The target is a phage protein.

Target sequence: MVNKKVKGKQLKNKKNDNKVIIKGREYEITLSLGVLAELEDIYGDVDAAMKALQSKKVRPYIDFMYAIMVLEDGNENLTRREVGRMLDMDFINDLIGKTEVAMKNSFGEADENENMGE

Starting minibinder sequence: SEMDIISSLALGLLHAFYGYVLSKMGETKEAKKRFREAIKYFRKAIKLDPDLENAKDLLKILEKLVS

Structure prediction before any mutation:
Amino acid sequence: MVNKKVKGKQLKNKKNDNKVIIKGREYEITLSLGVLAELEDIYGDVDAAMKALQSKKVRPYIDFMYAIMVLEDGNENLTRREVGRMLDMDFINDLIGKTEVAMKNSFGEADENENMGE
Amino acid sequence: SEMDIISSLALGLLHAFYGYVLSKMGETKEAKKRFREAIKYFRKAIKLDPDLENAKDLLKILEKLVS
């Protein structure tokens, strides 16, 4: 009997959160000015980072994922090489999805942002 | 391809976030320009994969912000 595993997911039945679990470690995705600053450090400016992402090459994508992740507590020593080693389609889809949720929370499309404004 | 979808989502997110930051700084005209770029990329992603529900939600938000 699977017994207990279903309960863990059901207890977290709240609106999509900004947490991603990668190889047994939990990361909270926070969108901050630091993400833009990290991309500026790598590419010179944000527009250059955007142009690199348009090239469909893999490295700019790794850099983008790194910029999102490096600001989390516990990731002080995270490297772009390590992020590149983590990449598979499940990791990419999960990180992108959690980043989308974090963005929605920032904009207040969900009721949470409007509640904070009250 | 999956990489085309992911690339479009990443560009949409980056433009949307940059627009969000500009909006908080009071740079409304520049923010809307970034939101319009984000809309373009989210539409591209959704055309490639119509099941991207978070992208659809973000698209609705962004369209309201630029109207």

Every structure and binding outcome described here comes from computational prediction rather than measurement.

## Candidate 1: R34E and D57P

The starting design is the first template. Its R34, on helix 2, forms a salt bridge with target D47, and its D57, on helix 3, forms another with target K104. Versus the template, the R34E/D57P variant is predicted to bind worse. The binder shifts, E34 only grazes target M50, and P57 rests against target E100. Both salt bridges are gone, which probably explains the decline, although their shares cannot be separated.

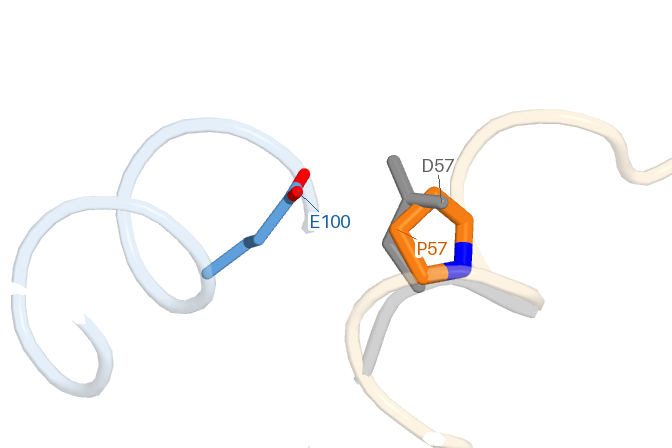
D57P near target E100, with the old binder overlaid on the new pose; the old side chain is gray, the new one orange and target residues blue. In every panel, a dashed line is a polar contact in that particular model; some don't hold up in repeat predictions, and the text doesn't count them.

## Candidate 2: S7V and L14R

On helix 1, S7 hydrogen-bonds to the backbone of target L53 and touches target K56, while L14 lies against target L39, M50 and F64. S7V and L14R leave an about equally good binder in the prediction, and the template stands. V7 loses the hydrogen bond. In a shifted pose, R14 bonds to the backbone of target A52 and S55 and contacts L53, Y61 and F64. Arginine's long stem may replace some of leucine's packing while its tip finds polar partners.

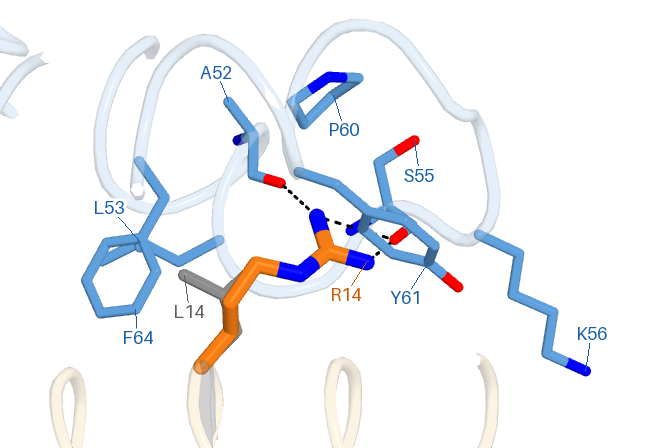
L14R with target A52, L53, S55, K56, Y61 and F64, the old binder overlaid on the new pose.

## Candidate 3: D4Q and L65I

Binder D4 forms a salt bridge with target K56, and L65, near the end of helix 3, touches target F107. In the presence of D4Q and L65I, predicted binding appears essentially unaffected, and neither is kept. Q4 has no lasting target contact, while I65 still meets F107. The salt bridge at this end of helix 1 seems to contribute little.

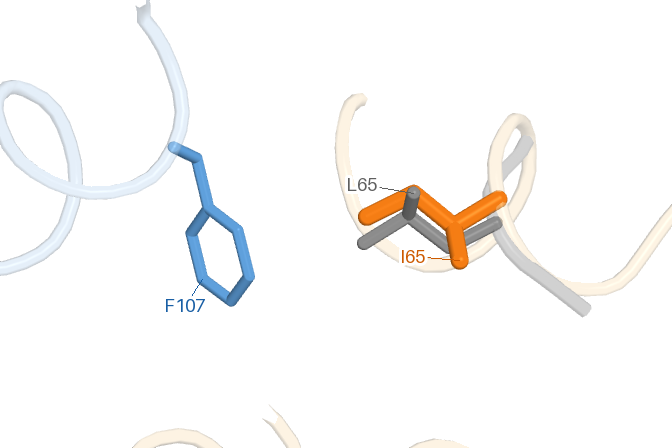
L65I beside target F107.

## Candidate 4: R34H and A55K

R34H replaces the binder's partner for target D47, and A55K lengthens a helix 3 residue that just brushes target E100. The computed verdict on this variant is detrimental. H34 touches target M50 but makes no salt bridge. K55 lies against E100, while neighboring binder N54 loses its contact with E100 and its hydrogen bond to target K104. Either disturbance could account for the result.

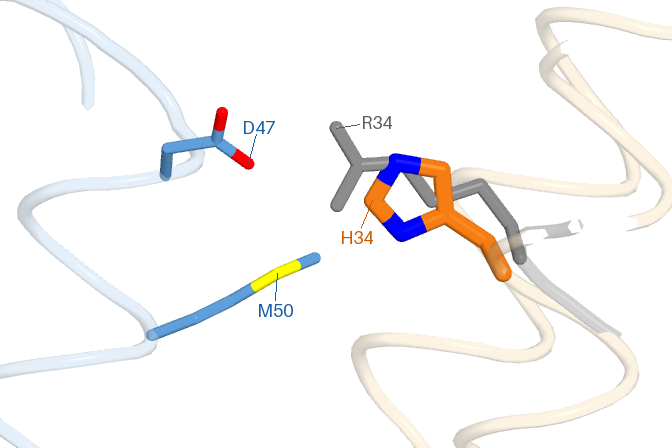
R34H with target D47 and M50.

## Candidate 5: E2S, I6W and Y20K

All three substitutions fall on helix 1. E2 touches target M89, I6 sits against target Y61, M89 and I92, and Y20 meets target S106 and F107. Predicted affinity after E2S, I6W and Y20K stands above that of the template, and this candidate becomes the new template.

S2 and K20 retain their predecessors' contacts. W6 keeps those of isoleucine, adds target N93 and I96, and hydrogen-bonds to N93. A broad indole ring can cover more of this largely hydrophobic patch while offering a hydrogen-bond donor. That is a plausible source of the gain, though the three substitutions are not tested separately.

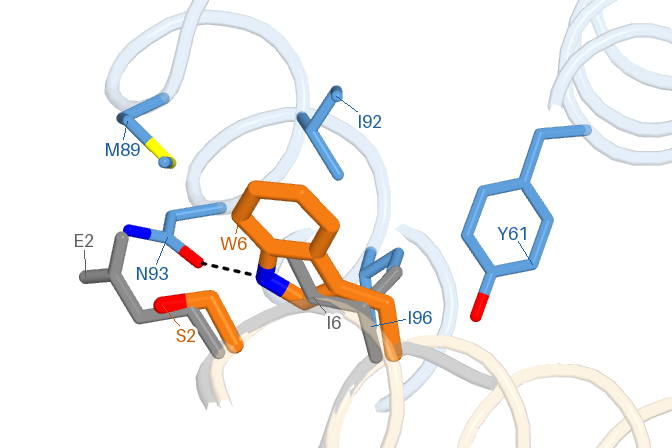
I6W and E2S with target Y61, M89, I92, N93 and I96.

## Candidate 6: Y18H, R34Y and D57S

Binder Y18 covers target V46 and M50, while R34 and D57 make their salt bridges to target D47 and K104. Versus the template, the triple variant is expected to bind worse. H18 reaches M50 but not V46. Y34 hydrogen-bonds to D47 and touches M50, and S57 still touches K104, but neither supplies a charge. Reduced packing and the loss of two ion pairs probably outweigh the new contacts.

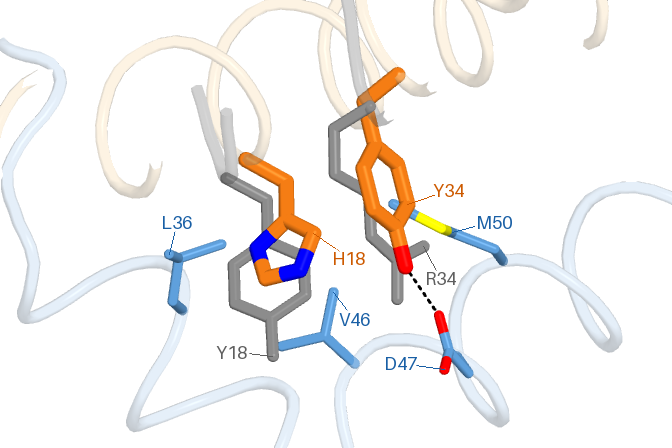
Y18H and R34Y with target L36, V46, D47 and M50.

## Candidate 7: L11Y and L62E

L11, on helix 1, nestles against target M50, L53 and Q54, and L62, on helix 3, touches target F107. L11Y and L62E leave a much weaker binder in the prediction. No reliable binding arrangement emerges, so new contacts cannot be assigned. Tyrosine may be too bulky at position 11, or glutamate may put a charge where a nonpolar surface is needed.

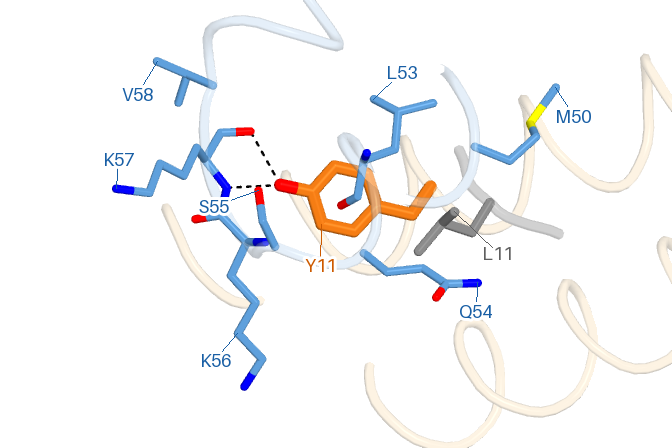
L11Y with target M50, L53, Q54 and neighboring residues.

## Candidate 8: H15Y and L58I

H15, on helix 1, touches target M50, and L58, on helix 3, lies against target E100, M103 and K104. In the presence of H15Y and L58I, modelled binding appears enhanced, and both pass into the template.

Y15 still meets M50, while I58 now contacts M103 and target F107, a more uniformly hydrophobic setting. The binder also settles differently: its S2 hydrogen-bonds to target N93 in place of W6, and its M3 gains target M89 and I92. The benefit may come from this overall reseating as much as from either side chain.

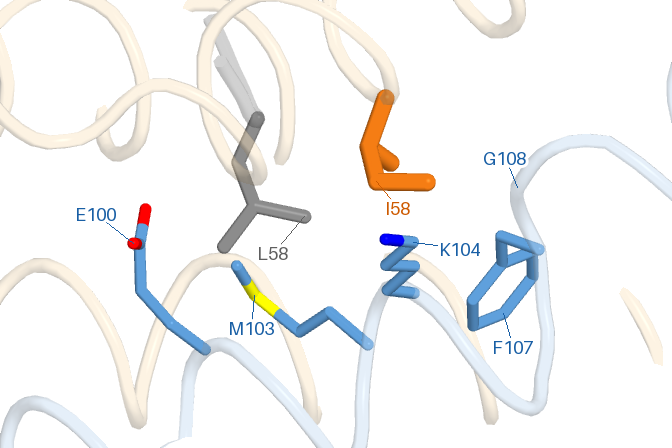
L58I with target E100, M103, K104, F107 and G108.

## Candidate 9: W6V and R34K

Binder W6 now contacts target L53, Y61, F64, I92, L95 and I96 and hydrogen-bonds to T99, while R34 still pairs with target D47. The computed verdict on W6V with R34K is strongly detrimental. V6 reaches only I92, K34 hardly engages D47, and the binder moves, losing contacts near its N terminus. Valine is probably too small to fill the space of the indole, and lysine keeps arginine's charge without reproducing its salt bridge. Both may contribute.

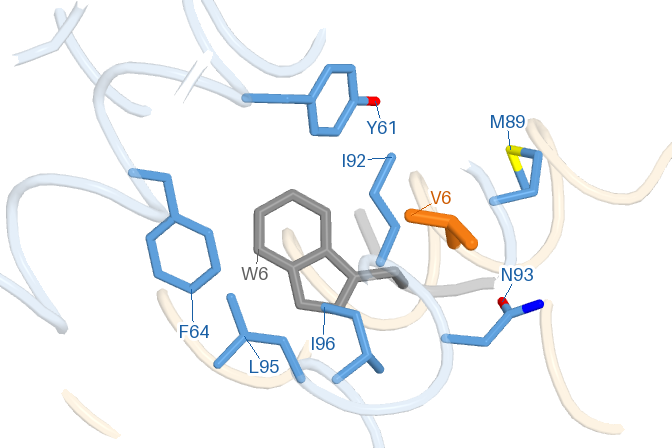
W6V with target Y61, F64, I92, L95, I96 and nearby residues.

## Candidate 10: I5L and F17M

On helix 1, I5 touches target I96, and F17 rests against target L31, S32 and L36. Predicted affinity after I5L and F17M stands far below that of the template. L5 makes no persistent contact, while M17 meets target L31, V35, L36 and M103. The binder is displaced, and its S2 and M3 lose partners. A flexible methionine may seat the helix less well than a flat ring, but the lost I96 contact could also matter.

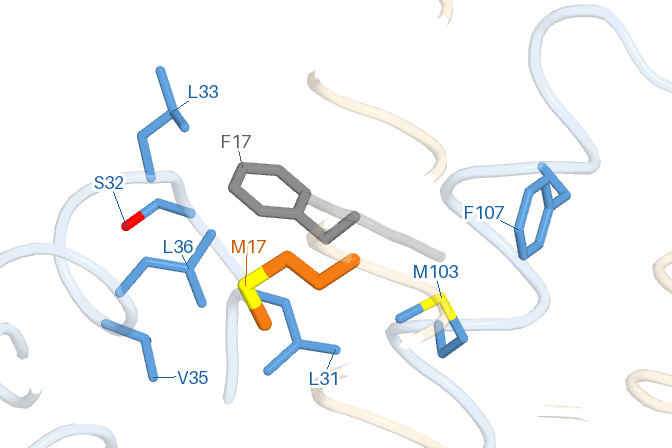
F17M with target L31, S32, V35, L36, M103 and nearby residues.

## Candidate 11: D4Q, L14Q and F17W

Binder D4 touches target K56, L14 contacts target L31, M50 and F64, and F17 lies against target L31, S32 and L36. Versus the template, this variant is predicted to bind far worse, and the model finds no dependable placement for it. D4Q was tolerated in candidate 3, so suspicion falls on the other two. Glutamine brings a polar amide among nonpolar residues, perhaps without arginine's reach to backbone partners, and tryptophan may crowd the site of F17.

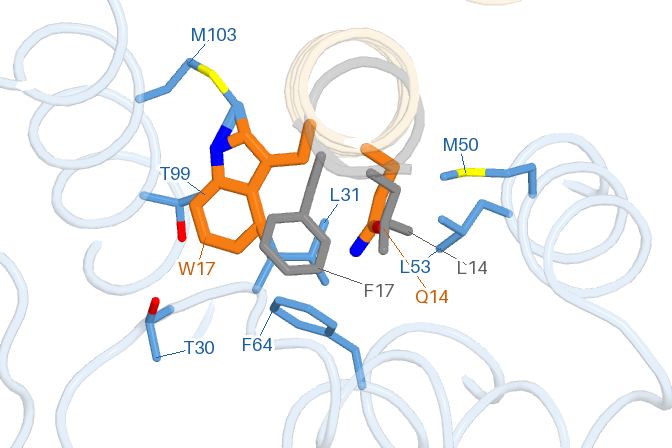
F17W and L14Q with target L31, M50, L53, F64, M103 and nearby residues.

## Candidate 12: E53V and L65G

On binder helix 3, E53 only skims target E100, and L65 has no stable target contact in this template. E53V and L65G are predicted to leave an about equally good binder, and neither is retained. V53 remains marginal and G65 is likewise unengaged. These positions probably tolerate such different chemistry because they lie at the fringe of the interface.

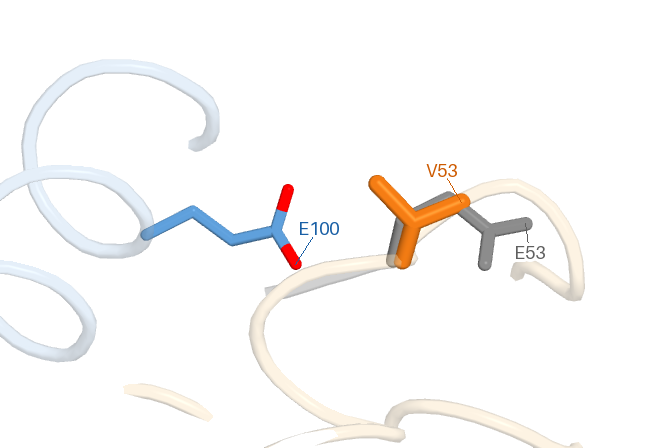
E53V near target E100.

## Candidate 13: K20F and I61L

Binder K20 touches target F107 and forms a salt bridge with target D111, while I61, on helix 3, grazes target F107 and G108. In the presence of K20F and I61L, predicted binding appears diminished. F20 meets target M103, S106 and F107, and L61 meets M103 and K104. However, the salt bridge disappears, and the binder repositions at the expense of contacts made by its S2 and M3. The added local packing apparently does not repay these losses.

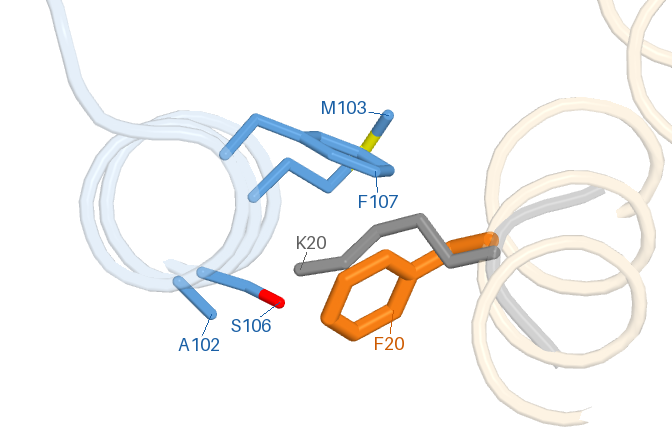
K20F with target A102, M103, S106 and F107, the old binder overlaid on the new pose.

## Candidate 14: D4E, L14A and L52M

Binder D4 touches target K56, L14 contacts target L31, M50 and F64, and L52, in the loop before helix 3, lies against target E100. The computed verdict on this variant is strongly detrimental. E4 and M52 have no consistent partners, and A14 keeps M50 and F64 but loses L31 as the binder shifts. Alanine likely leaves space that the longer leucine or arginine can occupy, although its effect is not isolated.

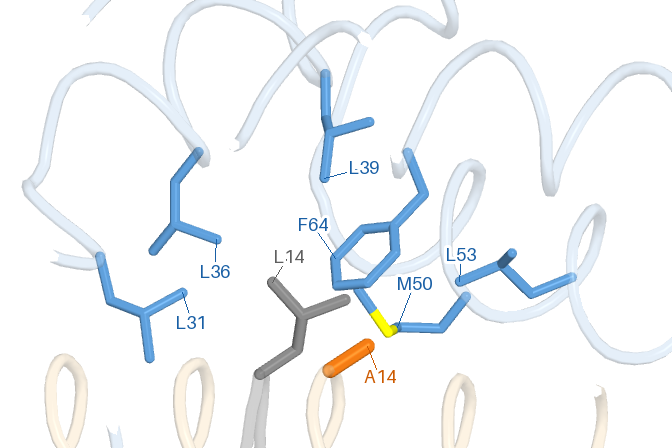
L14A with target L31, L36, L39, M50, L53 and F64.

## Candidate 15: Y15H and L52I

Y15H restores the binder's original residue beside target M50, and L52I alters the loop residue touching target E100. Predicted affinity after these substitutions stands roughly level with that of the template, which is unchanged. Both new side chains keep the same partners. Either ring seems adequate at position 15, hinting that L58I mattered more in candidate 8, though L52I clouds the comparison.

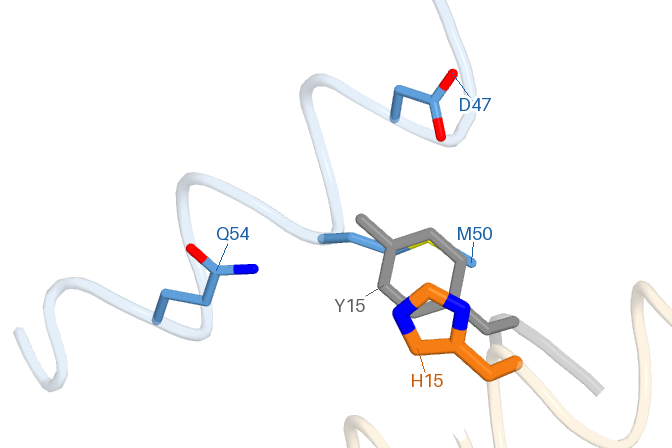
Y15H with target D47, M50 and Q54.

## Candidate 16: S8N and F17L

On helix 1, S8 has no regular target contact, while F17 meets target L31, S32 and L36. Versus the template, the S8N/F17L variant is expected to bind worse. N8 is also unengaged. L17 preserves the contacts of phenylalanine and adds target V35, so the local contacts do not explain the decline. As with M17, the binder shifts and its S2 and M3 lose partners, suggesting that the shape of phenylalanine helps position the whole helix.

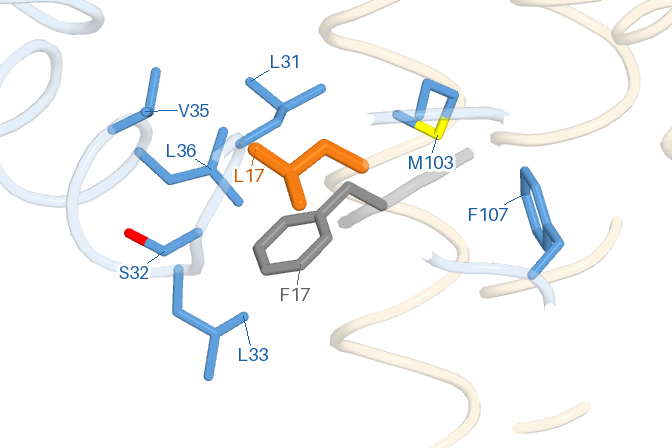
F17L with target L31, S32, V35, L36 and nearby residues.

## Candidate 17: S7T and L13Y

On helix 1, S7 now makes only glancing contact with target L53 and K56, and L13 touches target L31 and M103. S7T and L13Y are predicted to leave a stronger binder, and both are kept.

T7 remains peripheral. Y13 retains leucine's partners, adds target A102, S106 and F107, and hydrogen-bonds to both S106 and the backbone of L31. Binder K20 and L62 also gain contact with target M116. Tyrosine plausibly suits this site because its ring extends the packing while its hydroxyl links two parts of the target, although the contribution of S7T is not separated.

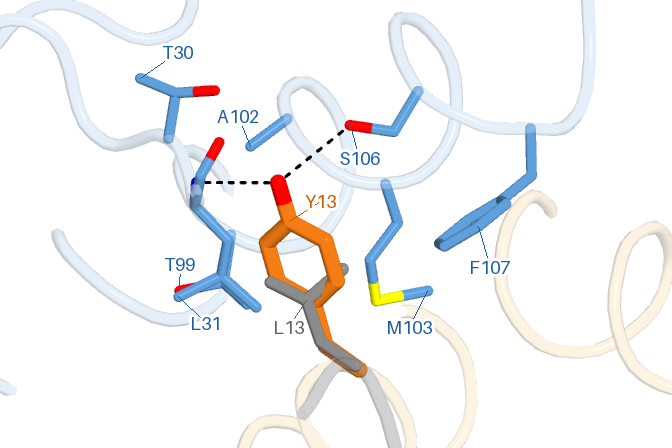
L13Y with target L31, A102, M103, S106, F107 and nearby residues.

## What the target wants

Candidate 17 is the best design overall. It carries E2S, I6W, S7T, L13Y, H15Y, Y20K and L58I, has a confidently modelled interface, and is predicted to bind far better than the starting design.

Final sequence: SSMDIWTSLALGYLYAFYGKVLSKMGETKEAKKRFREAIKYFRKAIKLDPDLENAKDILKILEKLVS

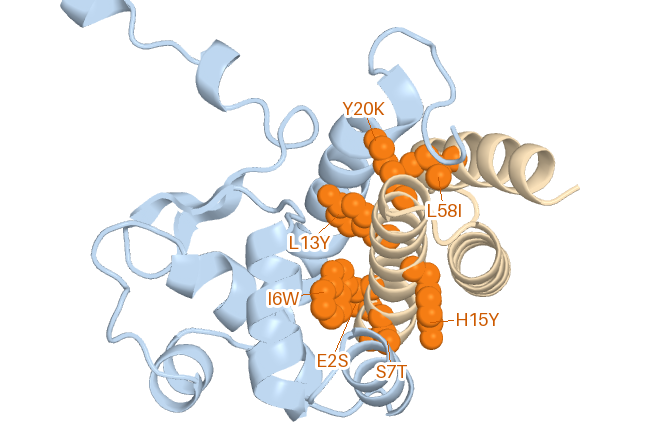
The final complex, with the target pale blue, the binder pale orange and side chains that differ from the start as orange spheres.

The predictions favor a hydrophobic face on binder helix 1, anchored by aromatic residues that also make hydrogen bonds. W6 fills the patch around target Y61, F64, I92 and I96 and bonds to T99, while Y13 spans target L31 and S106. Leucines at binder positions 11 and 14, phenylalanine at 17 and tyrosine at 18 cover the surface around target L31, L36, M50 and L53. On helix 3, I58 supplies nonpolar contact with target M103 and F107.

At the margins, the predictions favor arginine at binder position 34, opposite target D47, and lysine over phenylalanine at 20. Positions 15, 53 and 65 appear more permissive.

The substitutions to avoid are those that shrink W6, put alanine or glutamine at 14, replace F17 or R34, or combine a bulky residue at 11 with an acid at 62. Because every candidate changes several residues, these predicted preferences are firmest where they recur, as at positions 17 and 34.